Nanobody substitutions at the interface with ribonuclease VapC

The target is ribonuclease VapC from Pseudomonadota: MRFMLDTNICIHLIQRQPPDLLACFDSLKVGEAVMSVVTLAELRHGVERDTAVRDRADMALVRLLEYLPALPFGEAQAHRYGVLAAAVKDRRRDALDRLIAAHALSLDLTLVTNNEADFAGYPGLRVENWLTDHTRRTGPG

The starting nanobody, numbered sequentially rather than by an antibody scheme: QLQLVESGGGLVQAGGSMRLSCAASRNIDFYAMGWHRQAPGKQRELVAKIEGTRPDYADSVKGRFTISRDNTKNTVYLQMNSLKVEDTAVYYCAAERTFSEDTYWGQGTQVTVSS

Structure prediction before any mutation:
């Protein structure tokens, strides 16, 4: 395991956008990129919110999970959450984002996001953006 | 840029077995892999597909054919047992990139089942 993808990155994969994000996977093996169960919860909420497309959205999520395992959140993650919440006292920070950050940190994974500012200042957290200037980046590594 | 090369086809008697291989030029972990076939005068049809670890089969081959993949060797297999004359076709390996519309095809390998 090397990377934890945040919820928005997983949504981009479901929507098959953009091509530069998709190309990052050309160098990966299955099991190197994962999601938190917190991300899965957010994706499940997205599936249930729009009944007109629910069945299609559910199938897309089932397919995503074949390639990106959802990892459980337990006591080790809860410990890291407390450390991160104490270290960064900006009350505007999203609690779900902090849970995901704690999850990535607890497993020594690099967090992949398109919103680096949302994760700035969390001690020890490595962050990458796979949606930035692709003329100089081709994904992980 | 993904290239697919089929092998293992040929002539076999009805009731026999044959194993097809498809060698990919790069990592296939994030590809849905499949086998299609085209008999003379007929449309190309899906035979077997494997997405991640989950296989799926056309009804006409269930219980007789097995798709498998070895991602460490970038190779996909089709084990064909209890072959019938109606299985005679050109067999094509296909790769679909999981999160895109990109699809890649091999050149095909002939399978001929004689009675």
């Amino acid at each position: 395991m090397r990377f934890m993808l945040d919820t928005n990155i997983c949504i981009h994969l479901i929507q098959r956008q953009p091509p530069d994000l998709l190309a990052c996977f050309d160098s990966l093996k299955v099991g190197e990129a994962v999601m938190s169960v917190v991300t899965l919860a957010e994706l499940r909420h997205g599936v249930e919110r729009d009944t007109a497309v629910r069945d299609r959205a559910d199938m897309a999520l089932v397919r995503l999970l074949e390639y990106l395992p959802a990892l459980p959140f337990g006591e080790a993650q809860a410990h890291r959450y407390g450390v991160l919440a104490a270290a960064v006292k900006d009350r505007r920070r999203d609690a779900l984002d902090r849970l995901i950050a704690a999850h990535a940190l607890s497993l020594d994974l690099t967090l992949v996001t398109n919103n680096e500012a949302d994760f700035a200042g969390y001690p020890g957290l490595r962050v990458e953006n796979w949606l930035t200037d692709h003329t100089r980046r081709t994904g992980p590594g | 840029q993904l290239q697919l090369v089929e092998s293992g086809g040929g002539l076999v008697q009805a009731g026999g077995s044959m194993r097809l291989s498809c060698a990919a030029s790069r990592n296939i972990d994030f590809y849905a892999m499949g086998w299609h076939r085209q008999a003379p005068g007929k449309q190309r049809e899906l035979v077997a597909k494997i997405e991640g670890t989950r296989p799926d089969y056309a009804d006409s081959v269930k219980g007789r054919f097995t798709i498998s993949r070895d991602n460490t060797k970038n190779t996909v297999y089709l084990q064909m047992n209890s072959l019938k004359v109606e299985d005679t076709a050109v067999y094509y390996c296909a790769a679909e990139r999981t999160f895109s519309e990109d699809t890649y095809w091999g050149q095909g390998t002939q399978v001929t089942v004689s009675s």

All structures and binding outcomes here are computed predictions, not measurements.

1. Carrying R54Y in CDR2, the binder is predicted to bind more weakly than the starting design. Its Arg54 lies against the target's Glu66 and forms a salt bridge with it. Tyrosine replaces that flexible, charged chain with a neutral ring, but this candidate cannot be placed reliably on the target, so the cause is uncertain. The starting design remains the current lead.

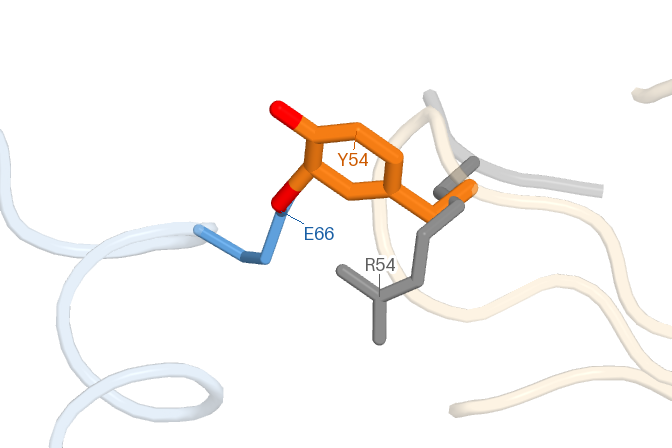
R54Y beside the target's Glu66, with the old side chain in gray, the new one in orange and the target residue in blue. In every panel, a dashed line is a polar contact in that particular model; the description keeps to bonds found in a majority of the models.

2. Under T98V in CDR3, predicted affinity moves sharply upward. The binder's Thr98 both touches and hydrogen-bonds to the target's Tyr67. Valine is similar in size and keeps the contact, with a methyl replacing the hydroxyl, which suggests that nonpolar packing is worth more here than the hydrogen bond. This candidate becomes the current lead.

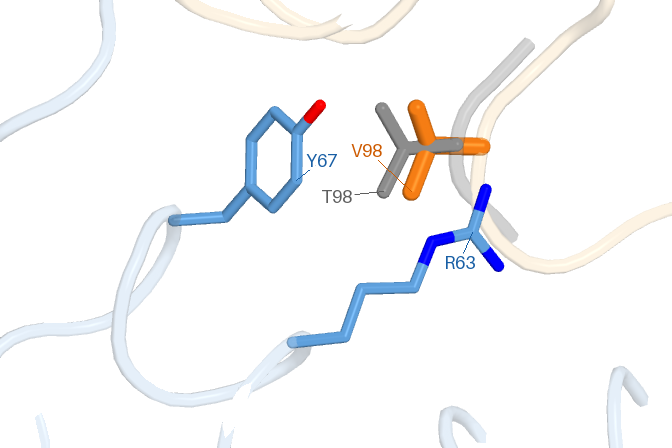
T98V with the target's Arg63 and Tyr67.

3. The E101Q variant's predicted affinity is essentially maintained. Glutamate and glutamine at this CDR3 position both only graze the target's Arg16, so the charge seems to contribute little. The lead keeps Glu101.

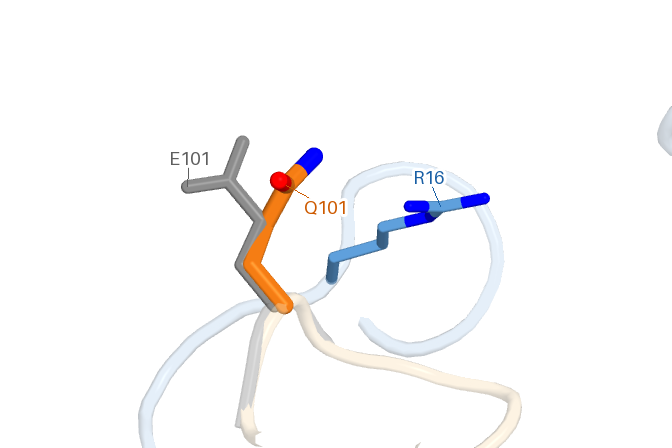
E101Q near the target's Arg16.

4. With V98Q, the modelled interaction is far weaker than the current lead's. Valine rests against the target's Tyr67, whereas the glutamine candidate has no dependable binding geometry. A longer, polar side chain probably suits this spot poorly, and Val98 stays.

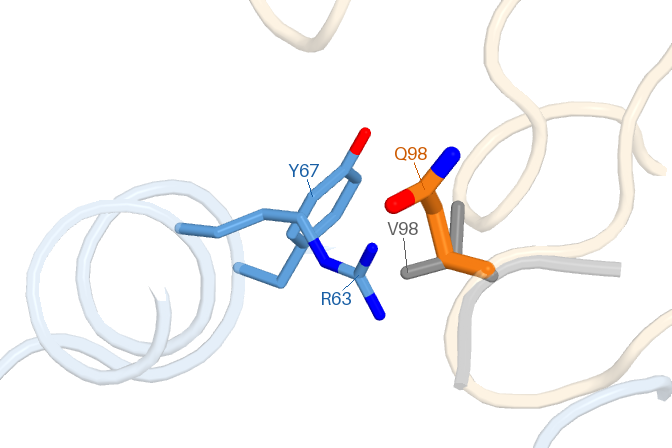
V98Q with the target's Arg63 and Tyr67.

5. Under D29E in CDR1, computed affinity moves downward. Like aspartate, glutamate contacts the target's Lys29 and Val30 and hydrogen-bonds to the Val30 backbone. However, the salt bridge to Lys29 disappears, as does a backbone hydrogen bond from the binder's framework Asn71 to that lysine. The extra methylene may fit awkwardly against this target loop. The substitution is dropped.

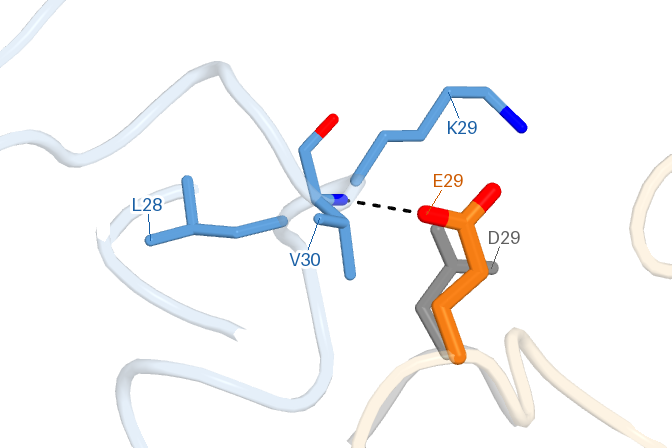
D29E alongside the target's Leu28, Lys29 and Val30.

6. The S100W variant's predicted affinity decreases steeply. The binder's Ser100, in CDR3, only skims the target's Arg16 and Leu22, while tryptophan presses against both and reaches Leu13. The added contacts do not explain the loss, though the large ring may be hard to accommodate. Ser100 is retained.

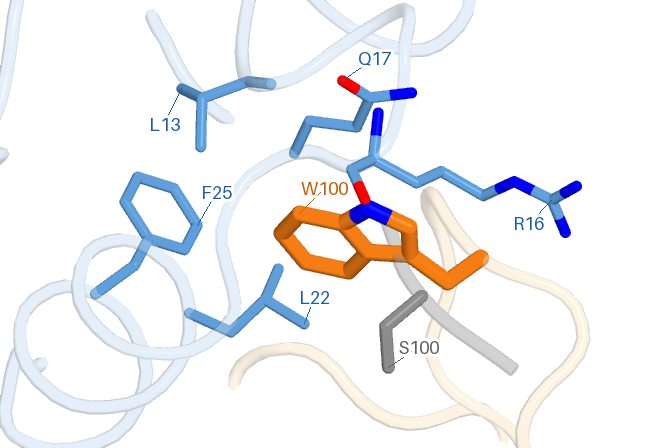
S100W among the target's Leu13, Arg16, Gln17, Leu22 and Phe25.

7. Carrying G52L in CDR2, the binder is predicted to bind more strongly than the current lead. Glycine has no side chain and hardly reaches the target's Tyr67. Leucine sits against both Glu66 and Tyr67, plausibly covering helix surface that was left unused. The binder's Asn27 also gains a hydrogen bond to the backbone of the target's Asp26. The lead now carries T98V and G52L.

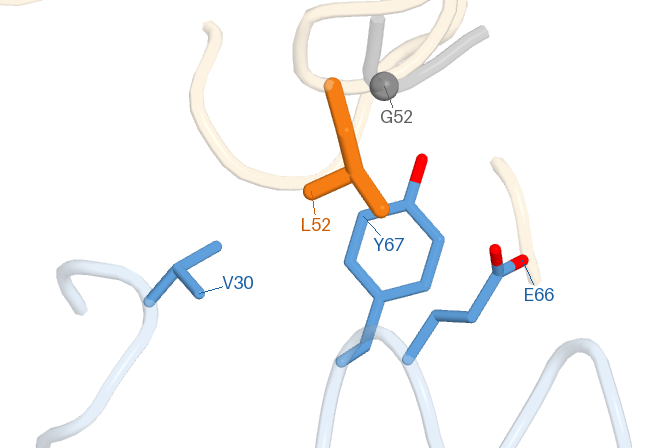
G52L with the target's Val30, Glu66 and Tyr67.

8. Under E51W in CDR2, modelled affinity falls. The binder's Glu51 forms a salt bridge with the target's Arg63 and a hydrogen bond with Tyr67, despite lying near the like-charged Glu66. With tryptophan, the binder docks differently, and the ring meets the target's Ile11, Glu42, Leu43 and Gly46. That shift suggests a poor fit at the original site, and the candidate is set aside.

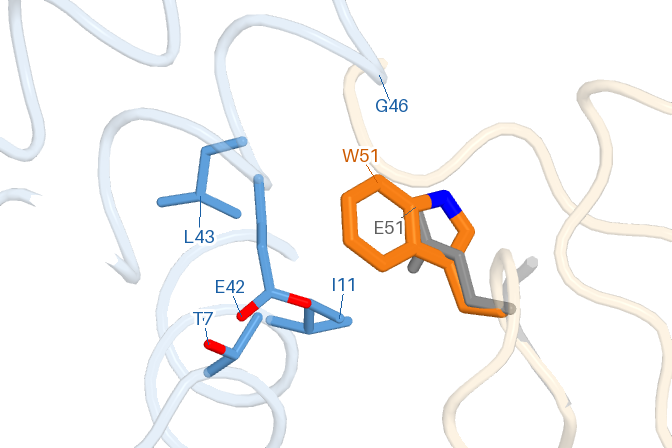
E51W with the old binder laid onto the new pose, near the target's Ile11, Glu42, Leu43 and Gly46.

9. The E51Q variant's predicted affinity decreases. Glutamine keeps roughly the shape of glutamate and removes the like charge near the target's Glu66, but makes only glancing contact with Arg63, Glu66 and Tyr67. The binder's Phe99 also loses its packing against Tyr67. The salt bridge and hydrogen bond apparently outweigh any repulsion, and Glu51 stays.

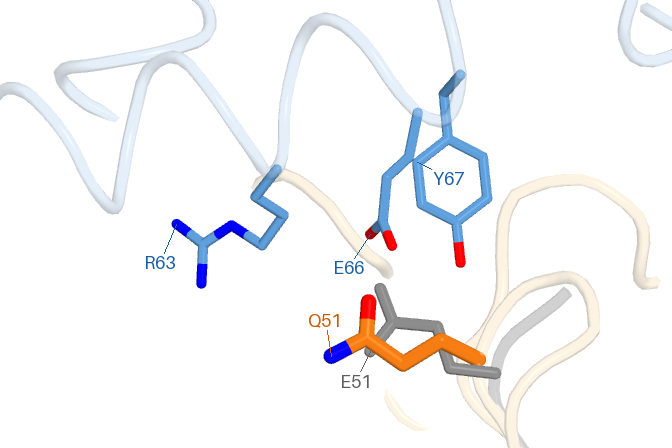
E51Q beside the target's Arg63, Glu66 and Tyr67.

10. With R54S, the predicted interaction roughly matches that of the current lead. Serine gives up the salt bridge to the target's Glu66 and makes no consistent contact of its own. The bridge therefore looks dispensable in this lead, and the earlier tyrosine result may owe more to the ring than to the lost charge. Arg54 is kept.

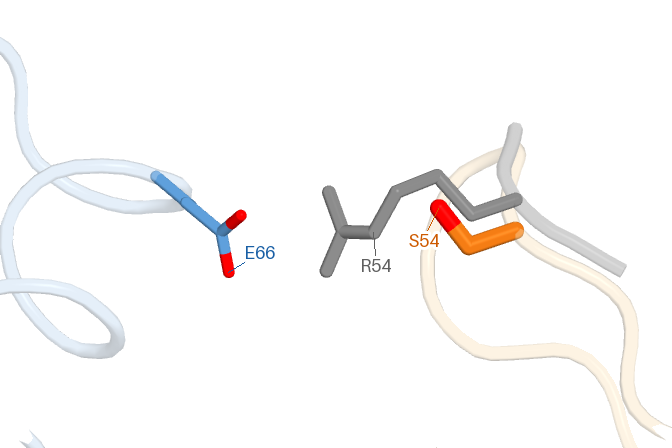
R54S near the target's Glu66.

11. Under D29A, predicted affinity moves upward. Alanine loses the salt bridge to the target's Lys29 and the hydrogen bond to the Val30 backbone, and only brushes Leu28, Val30 and Tyr67. Meanwhile the binder's Asn27 and Leu52 settle against the target's Asp26 and Val30, respectively, and its Arg97 hydrogen-bonds to the backbone of the target's Leu22, although some other CDR1 contacts vanish. Since the longer glutamate does worse, a small residue may let the surrounding loops seat better. D29A joins the lead.

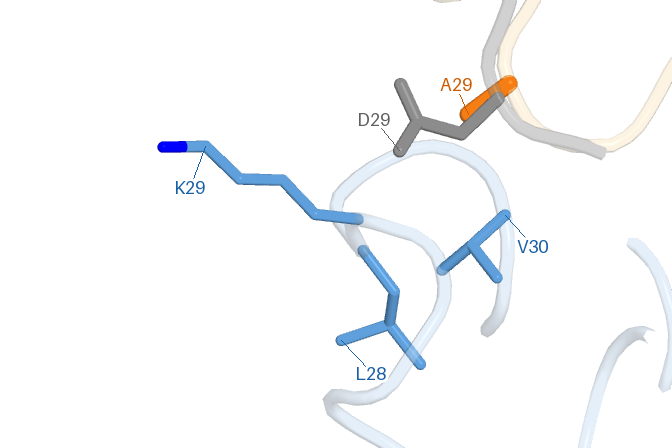
D29A alongside the target's Leu28, Lys29 and Val30.

12. The S100G variant's computed affinity is about unchanged. Serine lightly touches the target's Arg16 and Leu22, and glycine retains only the faint Leu22 contact. The hydroxyl seems to add little, and the lead stays as it is.

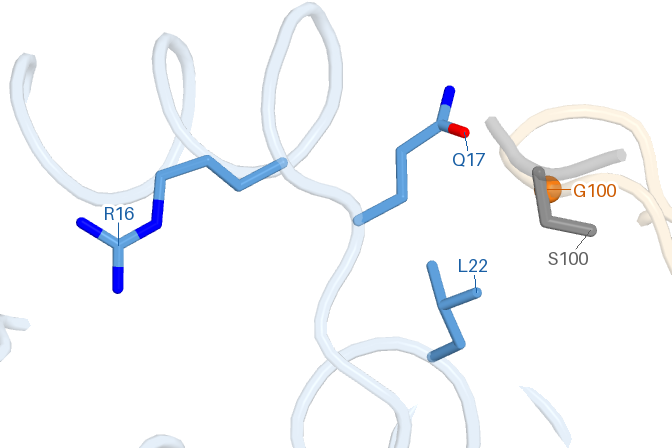
S100G with the target's Arg16, Gln17 and Leu22.

13. Carrying S100Y, the binder is expected to bind far more weakly than the current lead. Tyrosine replaces serine's light contacts with packing against the target's Gln17 and Leu22, while the neighbouring binder residue Phe99 trades the target's Tyr67 for Phe25. Together with the tryptophan result, this suggests that bulk here disturbs how CDR3 sits. Ser100 remains.

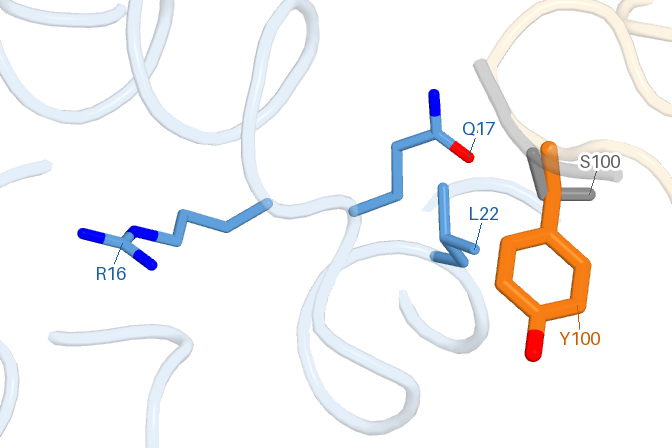
S100Y with the target's Arg16, Gln17 and Leu22.

14. Under V98W, predicted affinity drops sharply. In the current lead, valine nestles against the target's Arg63 and Tyr67, but the tryptophan candidate yields no trustworthy pose. Hydrophobicity alone appears insufficient, and the indole ring is probably too large. Val98 is kept.

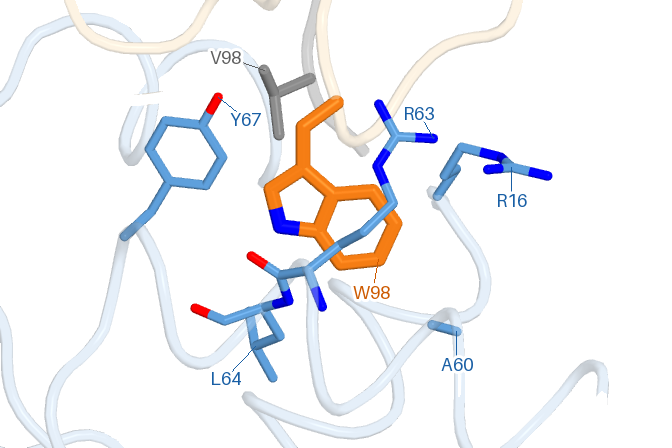
V98W among the target's Arg16, Ala60, Arg63, Leu64 and Tyr67.

15. The E51R variant's modelled affinity decreases greatly. Reversing the charge swaps the salt bridge with the target's Arg63 for one with Glu66, and the residue now hydrogen-bonds to Tyr67 through its backbone. The binder's Arg54 loses its own bridge to Glu66, and its Phe99 comes off Tyr67. A positive charge near Arg63 is likely unfavourable as well. The lead retains Glu51.

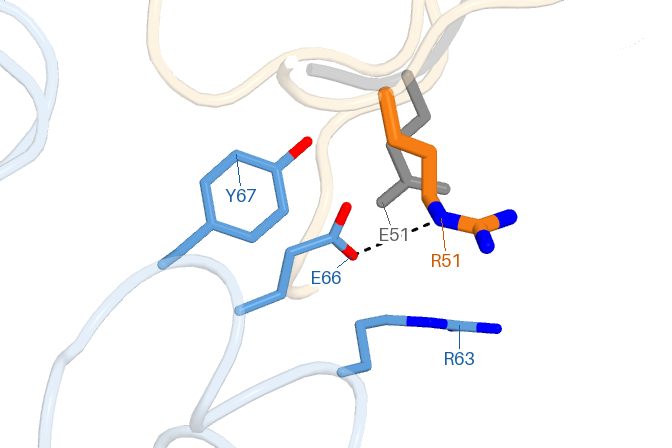
E51R beside the target's Arg63, Glu66 and Tyr67.

16. With L52G, which restores the starting residue, the predicted interaction is far weaker than the current lead's. Leucine now spans the target's Val30, Glu66 and Tyr67, and glycine leaves only a marginal contact with Tyr67. This supports the idea that side-chain packing matters here, and Leu52 stays.

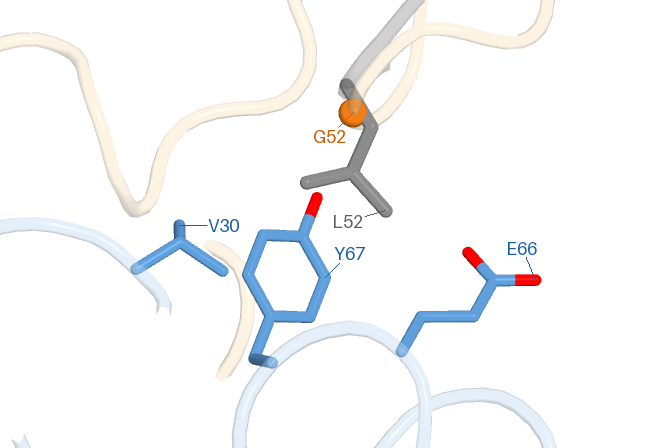
L52G with the target's Val30, Glu66 and Tyr67.

17. Under L52R, computed affinity moves downward. Arginine still lies against the target's Val30 and Tyr67 and adds hydrogen bonds to Tyr67 and the Glu66 backbone. However, leucine's packing against Glu66 is gone, and the binder's Phe99 loses its hold on Tyr67. Arginine's aliphatic stem seems only a partial stand-in for a branched, nonpolar side chain, and the substitution is not kept.

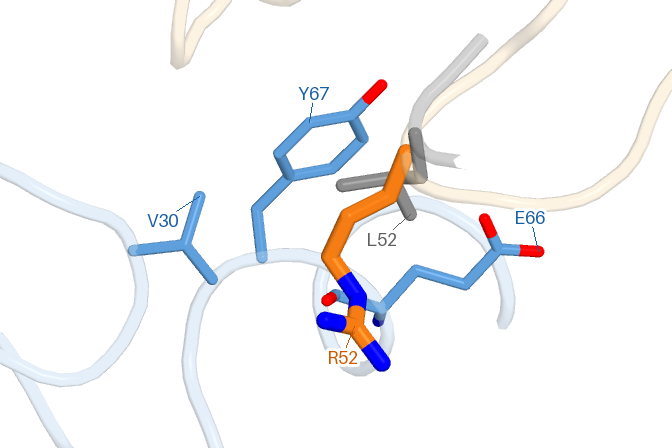
L52R with the target's Val30, Glu66 and Tyr67.

The best design overall carries D29A, G52L and T98V. It has a confidently modelled interface and is predicted to bind far better than the start.

Its sequence is: QLQLVESGGGLVQAGGSMRLSCAASRNIAFYAMGWHRQAPGKQRELVAKIELTRPDYADSVKGRFTISRDNTKNTVYLQMNSLKVEDTAVYYCAAERVFSEDTYWGQGTQVTVSS

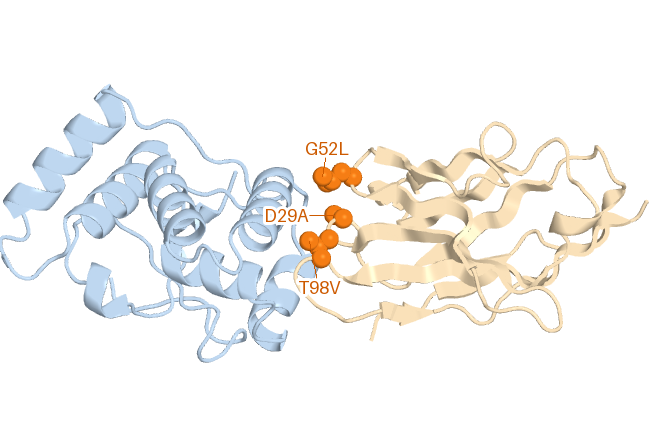
The final complex, with the target in pale blue, the binder in pale orange and the side chains changed by D29A, G52L and T98V as orange spheres.

For this target, the predictions favor nonpolar packing around its Tyr67, supplied by the binder's Phe30, Leu52, Val98 and Phe99. Among the residues tried, compact valine does best at position 98 and leucine at 52. Phe30 also covers the target's Phe25 and the loop from Leu28 to Val30, while Phe99 reaches its Leu13, Leu22, Leu64 and Leu68. Neither phenylalanine is varied, so their importance is inferred from contacts alone.

Among polar contacts, the predictions favor glutamate at binder position 51, paired with the target's Arg63 and Tyr67. The binder's Asn27 and Arg97 engage the target's Asp26 but are also untested. Not every salt bridge pays off: alanine outranks both acidic residues at binder position 29, and serine does about as well as arginine at 54. Position 101 tolerates losing its charge, and position 100 is best kept small.

The changes the predictions disfavor in the binder are large aromatics at 51, 54, 98 and 100, polar side chains at 98, a neutral or positive replacement for Glu51, and glycine or arginine at 52.